# Side-chain swaps in a minibinder for a four helix bundle protein

The target is a bacterial four helix bundle protein.

Target sequence: MIFPSDERYALSDQLKRSANAIIANIAESHGRYAYKDKVRVLYIARGEIVETRSHLAVAYGRDYIKQSTFTDLNRRYTMLTQSLNLYIKNLQSK

Starting binder: MSLKKVQKKLFKELIYTYQFTYNLSGDDDNEELKKFLEKLLKKIDNDDDDDDDDDEIFDLLKKI

Here is the predicted structure of the unmutated complex.
């Protein structure tokens, strides 16, 4: 799928930034020693998931992506959120 | 479920979701990134429960 207008490119860049930030914060949490600090950084990753979903909703609302694509990605990000929450709970049980 | 299994589940979901998101952005000539993500998924699937392997997987995640 392609975002050909200047506005589409700006939204695409915002989407890439927030999606990359999810990965970056999960990786950063590993470098934190205290489990409380790991969880704090993982909450930041959770916020980036919400921001990414917000960008997807705007893309859908502007007809840049089809409903089926939006539905599939929403499901993926819900599953990612669930996996992240499970990881956080496991860290907190330590 | 052990912390290691929970980590593995998270990493797989993260990489799958990132692949779908990245394909939306229209960068269709980044074959190097596609191959990297596929190799990373294979490494996660073959990972044993050794903590040293965790450090390697996290380091690879930083390179994305």
């Amino acid at each position: 799928m392609i975002f050909p207008s200047d506005e589409r490119y700006a939204l695409s860049d915002q989407l890439k930034r927030s999606a990359n930030a999810i990965i970056a914060n999960i990786a950063e949490s590993h470098g934190r020693y205290a489990y409380k600090d790991k969880v704090r950084v993982l909450y930041i990753a959770r916020g980036e998931i919400v921001e990414t979903r917000s960008h997807l909703a705007v893309a859908y609302g502007r007809d840049y992506i089809k409903q089926s694509t939006f539905t599939d990605l929403n499901r993926r990000y819900t599953m990612l959120t669930q996996s992240l929450n499970l990881y956080i709970k496991n860290l907190q049980s330590k | 479920m052990s912390l290691k299994k929970v980590q593995k589940k998270l990493f797989k979901e993260l990489i799958y979701t990132y692949q779908f998101t990245y394909n939306l952005s229209g960068d269709d000539d980044n074959e190097e990134l596609k191959k990297f993500l596929e190799k990373l998924l294979k490494k996660i699937d073959n990972d044993d429960d050794d903590d040293d392997d965790d450090d390697e997987i996290f380091d690879l995640l930083k390179k994305i």

Nothing here was measured: every structure and every effect on binding is a computed prediction.

## Along the binder's first helix

The first mutant has lysine in place of the binder's Gln7, which hydrogen bonds to target Tyr87, and leucine in place of Phe20, which rests against target Arg76. It is predicted to bind more tightly than the start and becomes the parent sequence. Lys7 touches Tyr87 without the hydrogen bond, while Leu20 adds target Leu73, a nonpolar partner that may suit it well.

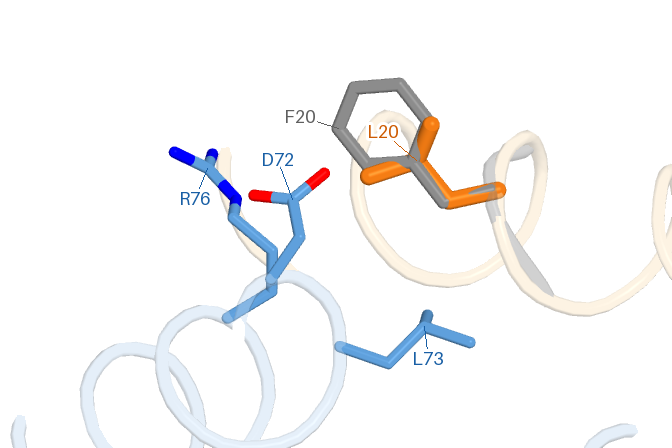
Leucine in place of Phe20 near target Asp72, Leu73 and Arg76, with the old side chain gray, the new one orange and target residues blue. Dashes in these pictures mark polar contacts in a single prediction; a bond that most other predictions lack is treated as absent in the text.

Next come glutamate in place of Leu10 and lysine in place of both Leu20 and Asp27. Leu10 nestles among target Ile26, Ser83, Leu84 and Tyr87, Leu20 meets Leu73 and Arg76, and Asp27 grazes target Tyr9. The computed verdict is strongly unfavorable. Glu10 keeps only Ser83, now through a hydrogen bond, and Lys20 sits near the like charge of Arg76. Both probably put charge where a nonpolar group fits better.

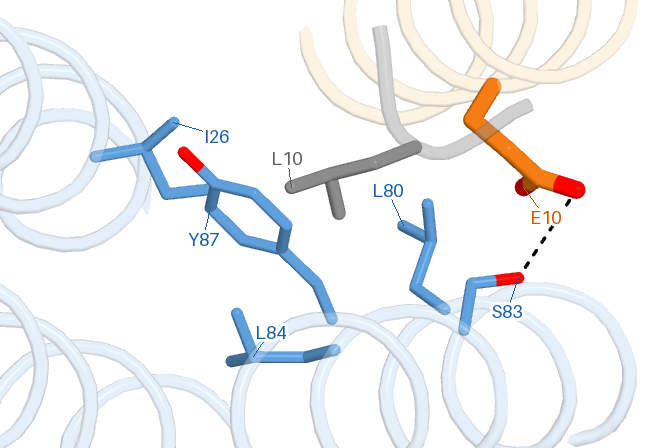
Glutamate in place of Leu10, with target Ile26, Leu80, Ser83, Leu84 and Tyr87.

Phenylalanine in place of Leu24, which touches target Ile65 and Leu73, is paired with asparagine in place of Phe58, which covers target Ile26, Ala27 and His30. This mutant is expected to bind less strongly than the parent sequence. Phe24 adds target Met1 and Thr69, but Asn58 retains only His30, with a hydrogen bond. The lost nonpolar cover may outweigh those gains.

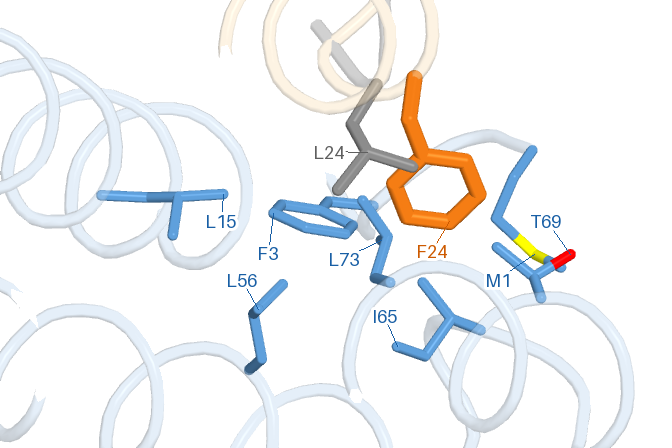
Phenylalanine in place of Leu24, with target Met1, Phe3, Leu15, Leu56, Ile65, Thr69 and Leu73.

Phenylalanine in place of Leu24 returns, now with leucine in place of Tyr18. That tyrosine spans target Ala19, Asn20 and Ile23 and hydrogen bonds to Asn20. With these swaps, the binder is predicted to underperform the parent sequence. Leu18 reaches only Ile23, and Phe24 shifts from Leu73 toward target Tyr64 and Thr69. Either loss could be responsible.

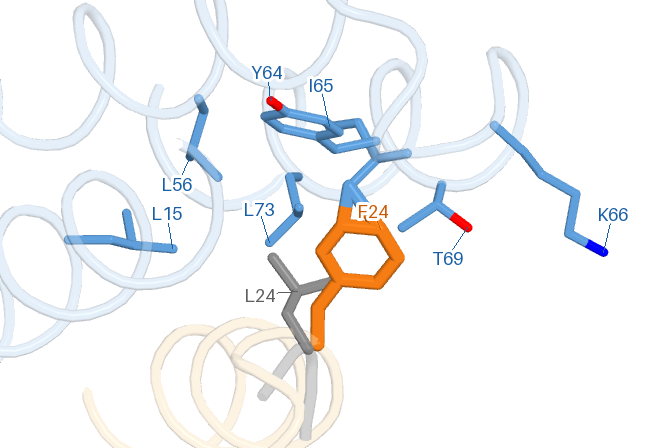
Phenylalanine in place of Leu24, with target Leu15, Leu56, Tyr64, Ile65, Lys66, Thr69 and Leu73.

The next mutant puts tryptophan in place of Leu3, serine in place of Val6 and aspartate in place of Leu14. Leu3 touches target Tyr87, Val6 touches Leu86 and Tyr87, and Leu14 lies among Ile23, Ile26 and Leu80. Modelled binding is looser. Trp3 moves to target Lys94 and Ser6 makes little contact. Asp14 hydrogen bonds to the Ile23 backbone, but burying its charge in such oily surroundings is likely costly.

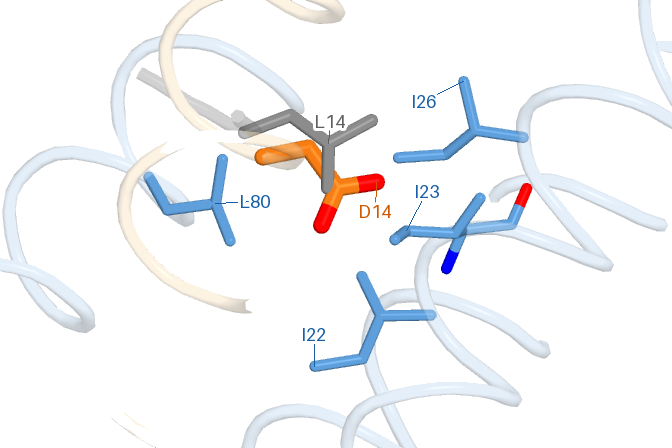
Aspartate in place of Leu14, with target Ile22, Ile23, Ile26 and Leu80.

Tyrosine in place of Leu14 probes the same site, alongside alanine in place of Leu61, which leans on target Ile23. The predicted effect on binding is unfavorable. Tyr14 hydrogen bonds to the backbone of target Ala19 but leaves Ile26, and Ala61 scarcely reaches Ile23. Binder Tyr18 also loses Ile23, suggesting that the larger ring disturbs its neighbors.

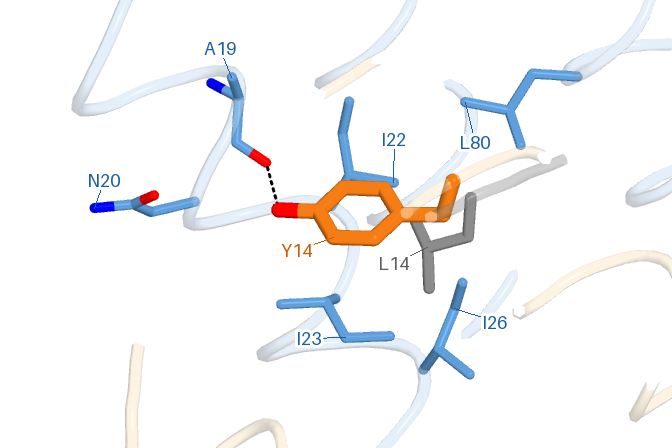
Tyrosine in place of Leu14, with target Ala19, Asn20, Ile22, Ile23, Ile26 and Leu80.

## Around target Ile23 and Leu80

Isoleucine in place of Leu61 and valine in place of Ile64 alter binder residues that both touch target Ile23. The mutant is computed to bind less strongly than the parent sequence. Ile61 holds its contact, but Val64 merely brushes target Asn20, and binder Phe58 slips off Ile26. Even conservative swaps seem able to loosen this nonpolar cluster.

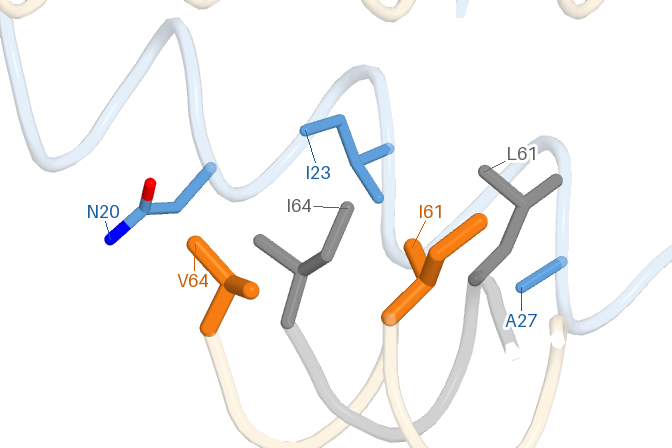
Isoleucine in place of Leu61 and valine in place of Ile64, with target Asn20, Ile23 and Ala27.

Now the binder takes isoleucine in place of Val6, serine in place of Glu13 and glutamate in place of Asp28. Val6 touches target Leu86 and Tyr87. Glu13 lies against target Met79 and Leu80 and forms a salt bridge with Arg76, while Asp28 forms one with Lys16. This combination is expected to outbind the parent sequence, and all its swaps carry forward. Both salt bridges disappear, but Ile6 adds target Asn90 and Ser13 hydrogen bonds to the Leu80 backbone. A closer fit may be worth more than charge pairs, which compete with water.

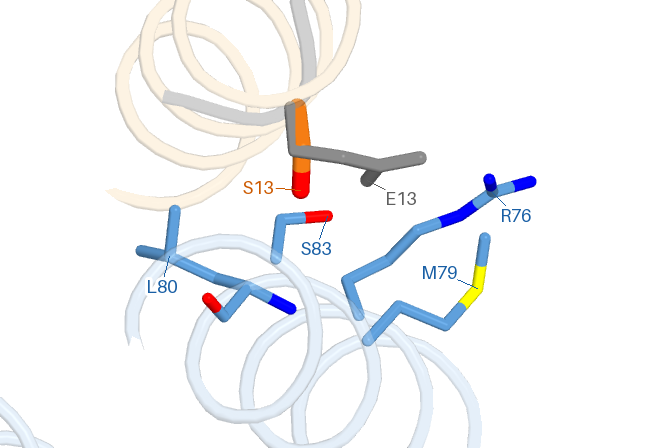
Serine in place of Glu13, with target Arg76, Met79, Leu80 and Ser83.

Tryptophan in place of Tyr18, the partner of target Asn20, comes with leucine in place of Phe58, currently against target Ile26 and His30. Predicted binding is much looser. Trp18 still hydrogen bonds to Asn20, but Leu58 trades Ile26 for Ala27. Binder Ser13 loses its backbone hydrogen bond and Ile64 leaves Ile23, so the altered shapes may unsettle the wider interface.

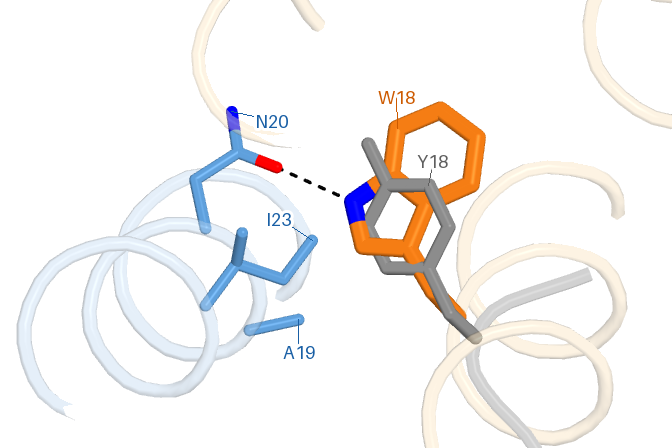
Tryptophan in place of Tyr18, with target Ala19, Asn20 and Ile23.

Another mutant has isoleucine in place of Leu3, beside target Tyr87 and Asn90, and lysine in place of Tyr18, over target Ala19, Asn20 and Ile23. The computed call is strongly unfavorable. Ile3 keeps the same partners, and Lys18 hydrogen bonds to Asn20 and touches Ile23 but loses Ala19. The hydrogen bond alone seems insufficient; the shape of tyrosine's ring probably matters too.

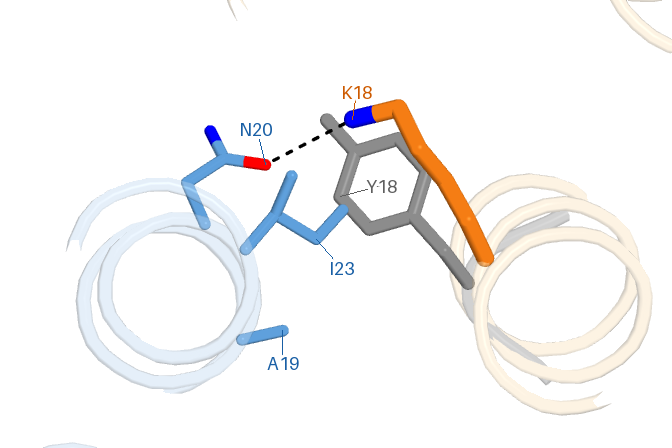
Lysine in place of Tyr18, with target Ala19, Asn20 and Ile23.

Arginine in place of Lys7, next to target Tyr87, is combined with phenylalanine in place of Leu61, next to target Ile23. This mutant is predicted to bind more strongly and becomes the parent sequence. Both positions keep their partners, and binder Leu14 gains target Ile22. The contacts explain little, though the broad, flat ends of both side chains may cover their partners better.

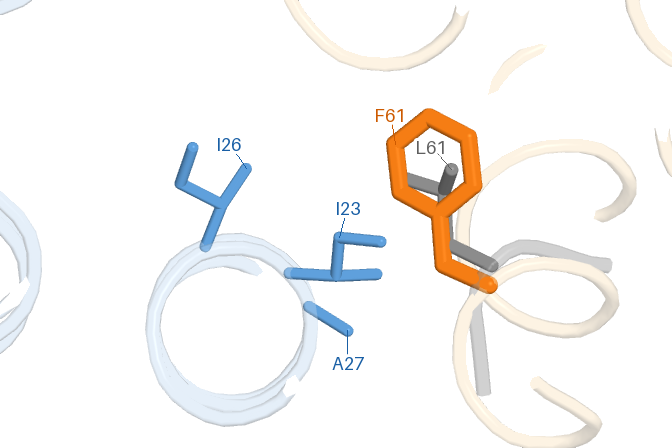
Phenylalanine in place of Leu61, with target Ile23, Ile26 and Ala27.

## The face running from target Leu73 to Asn90

The next swaps are valine in place of Ile6, lysine in place of Arg7 and alanine in place of Ser13. Ile6 touches target Leu86, Tyr87 and Asn90, Arg7 touches Tyr87, and Ser13 bonds to the Leu80 backbone. With these included, the binder is expected to trail the parent sequence. Val6 falls short of Asn90 and Ala13 has no hydroxyl to donate a hydrogen bond, plausibly undoing earlier gains.

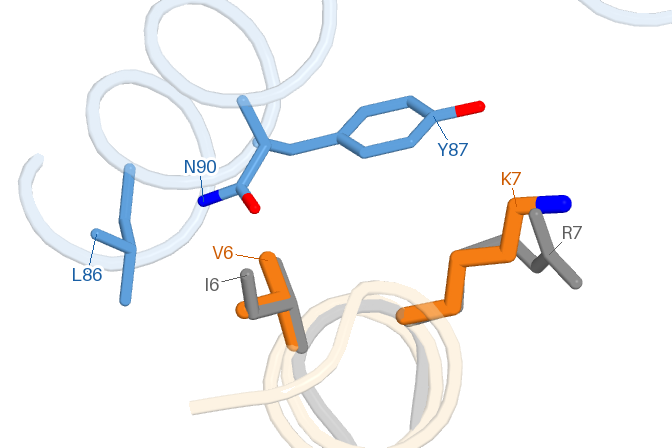
Valine in place of Ile6 and lysine in place of Arg7, with target Leu86, Tyr87 and Asn90.

Arginine in place of Ile15, which only skims target Ile23, accompanies glutamate in place of Leu20, which meets target Leu73 and Arg76. Modelled binding is far looser. Arg15 finds no lasting partner, and Glu20 sits near negatively charged target Asp72. With Asp72 and Arg76 both close by, position 20 may face repulsion whichever charge it carries.

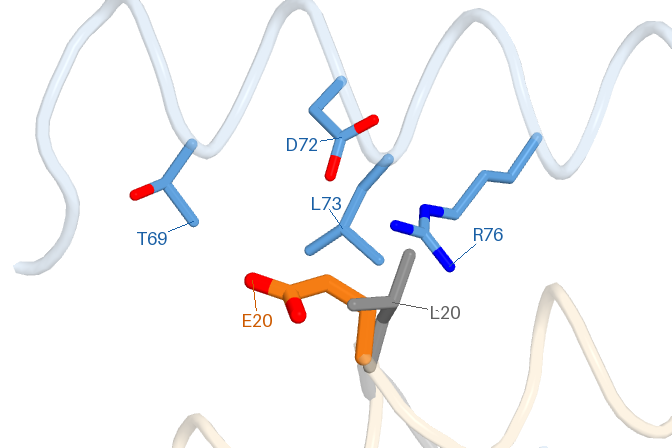
Glutamate in place of Leu20, with target Thr69, Asp72, Leu73 and Arg76.

Glutamine in place of Ile6, tyrosine in place of Leu10 and asparagine in place of Leu14 change a whole stripe of the helix. The old residues cover, in turn, target Leu86, Tyr87 and Asn90; Ser83, Leu84 and Tyr87; and Ile22, Ile23, Ile26 and Leu80. The prediction is strongly unfavorable. The binder cannot be placed reliably, so new contacts are unknown, but making this stripe more polar probably weakens its anchoring.

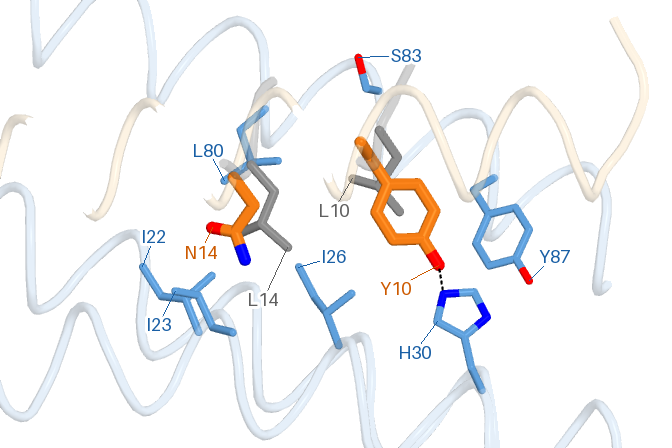
Tyrosine in place of Leu10 and asparagine in place of Leu14, with target Ile22, Ile23, Ile26, His30, Leu80, Ser83 and Tyr87.

Tyrosine in place of Leu10 appears again, with glutamate in place of Ile15 and phenylalanine in place of Leu20. The old residues sit by target Leu84, at the fringe of Ile23 and against Leu73, respectively. This mutant is computed to bind much less strongly, again with no trustworthy arrangement of the complex. The shared Tyr10 may be too bulky, though it is never tested alone.

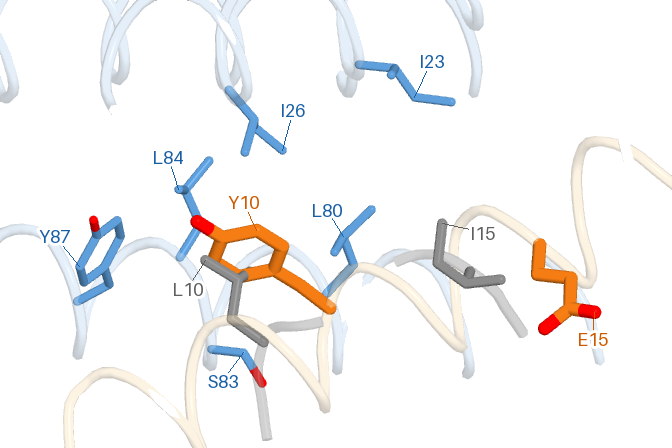
Tyrosine in place of Leu10 and glutamate in place of Ile15, with target Ile23, Ile26, Leu80, Ser83, Leu84 and Tyr87.

Tyrosine in place of Ile6, by target Leu86, Tyr87 and Asn90, is joined by methionine in place of Phe61, by target Ile23. The binder is predicted to fall behind the parent sequence. Tyr6 keeps the same partners and Met61 even adds target Ile26 and Ala27, so the contacts do not explain the result.

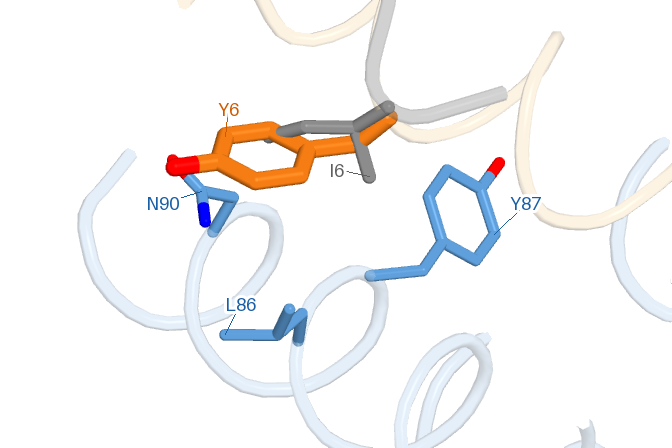
Tyrosine in place of Ile6, with target Leu86, Tyr87 and Asn90.

## The nonpolar center and the rim near target Lys16

Isoleucine in place of Leu14, amid target Ile22, Ile23, Ile26 and Leu80, comes with glutamate in place of Asp27, which now forms a salt bridge with target Lys16. Expected binding is far looser. Glu27 preserves the bridge, while Ile14 loses Ile22. Isoleucine branches closer to the backbone than leucine and may fit poorly here, although that small contact change hardly accounts for so large a drop.

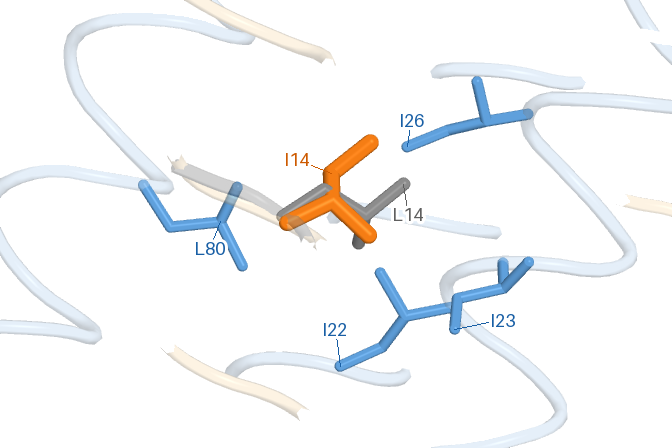
Isoleucine in place of Leu14, with target Ile22, Ile23, Ile26 and Leu80.

Then come histidine in place of Ile6, valine in place of Thr17 and asparagine in place of Phe58. Ile6 touches target Leu86, Tyr87 and Asn90, Thr17 touches Arg76 and Tyr77, and Phe58 touches Ile26 and His30. The computed effect is strongly unfavorable. Val17 keeps its partners, but His6 retains only Asn90, with a hydrogen bond, and Asn58 only reaches target Ala27. Binder Asp55 also loses its hydrogen bond to His30. Reduced nonpolar contact is the likely cost.

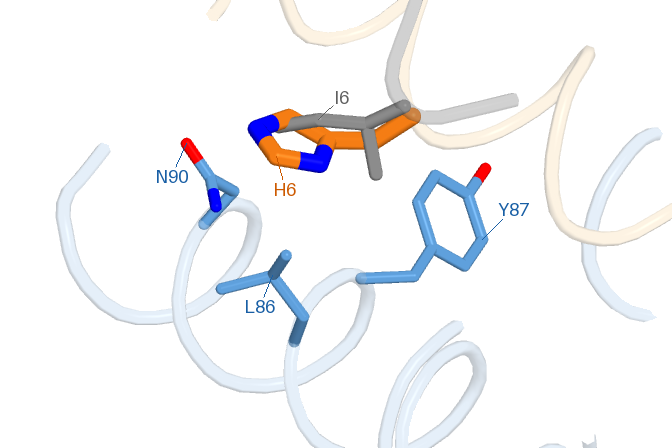
Histidine in place of Ile6, with target Leu86, Tyr87 and Asn90.

Glutamate in place of Ser13, serine in place of Asp27 and leucine in place of Ile64 alter residues that engage the target's Leu80 backbone, Lys16 and Ile23, respectively. The mutant is predicted to bind less strongly than the parent sequence. Glu13 regains the Arg76 salt bridge but gives up the backbone hydrogen bond, Ser27 loses the Lys16 bridge, and Leu64 stays on Ile23. Either lost interaction could contribute.

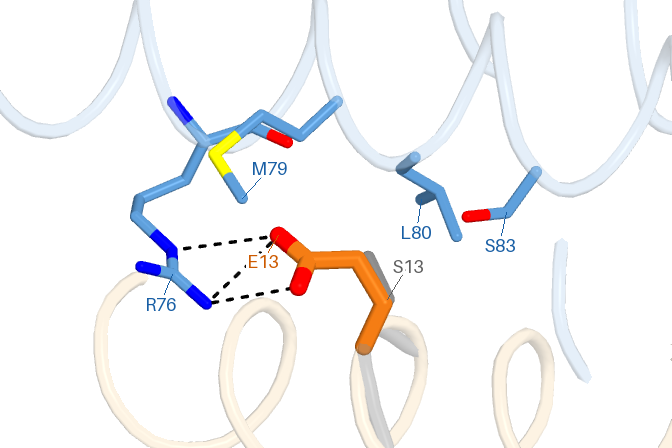
Glutamate in place of Ser13, with target Arg76, Met79, Leu80 and Ser83.

## What the target wants

The best design is the mutant that introduced Arg7 and Phe61, and it also carries Ile6, Ser13, Leu20 and Glu28. It is predicted to bind far better than the start, with a confidently modelled interface.

Final binder: MSLKKIRKKLFKSLIYTYQLTYNLSGDEDNEELKKFLEKLLKKIDNDDDDDDDDDEIFDLFKKI

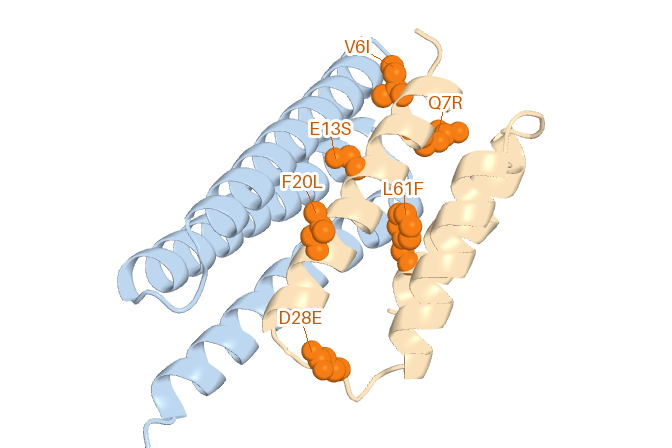
The final complex, with the target pale blue, the binder pale orange and side chains that differ from the start as orange spheres.

Because swaps always came in groups, preferences at single positions are inferences. The predictions favor a well-fitted nonpolar stripe on the binder's first helix: Ile6 against target Leu86 and Tyr87, Leu10 against Leu84 and Tyr87, Leu14 among Ile22, Ile23, Ile26 and Leu80, and Leu20 and Leu24 against Leu73. From the binder's far end, they favor Phe58 over target Ile26 and His30, with Phe61 and Ile64 on Ile23.

The favored polar groups are Ser13 bonding to the target's Leu80 backbone, Tyr18 offering both a ring and a hydrogen bond to Asn20, and Arg7 beside Tyr87. The final model also pairs binder Thr21, Asp27 and Asp55 with target Tyr77, Lys16 and His30, respectively.

The predictions argue against charge at binder positions 10, 14 and 20, against changing the shape of Leu10, Leu14 or Tyr18, and against trading nonpolar contact at 6 or 58 for a hydrogen bond.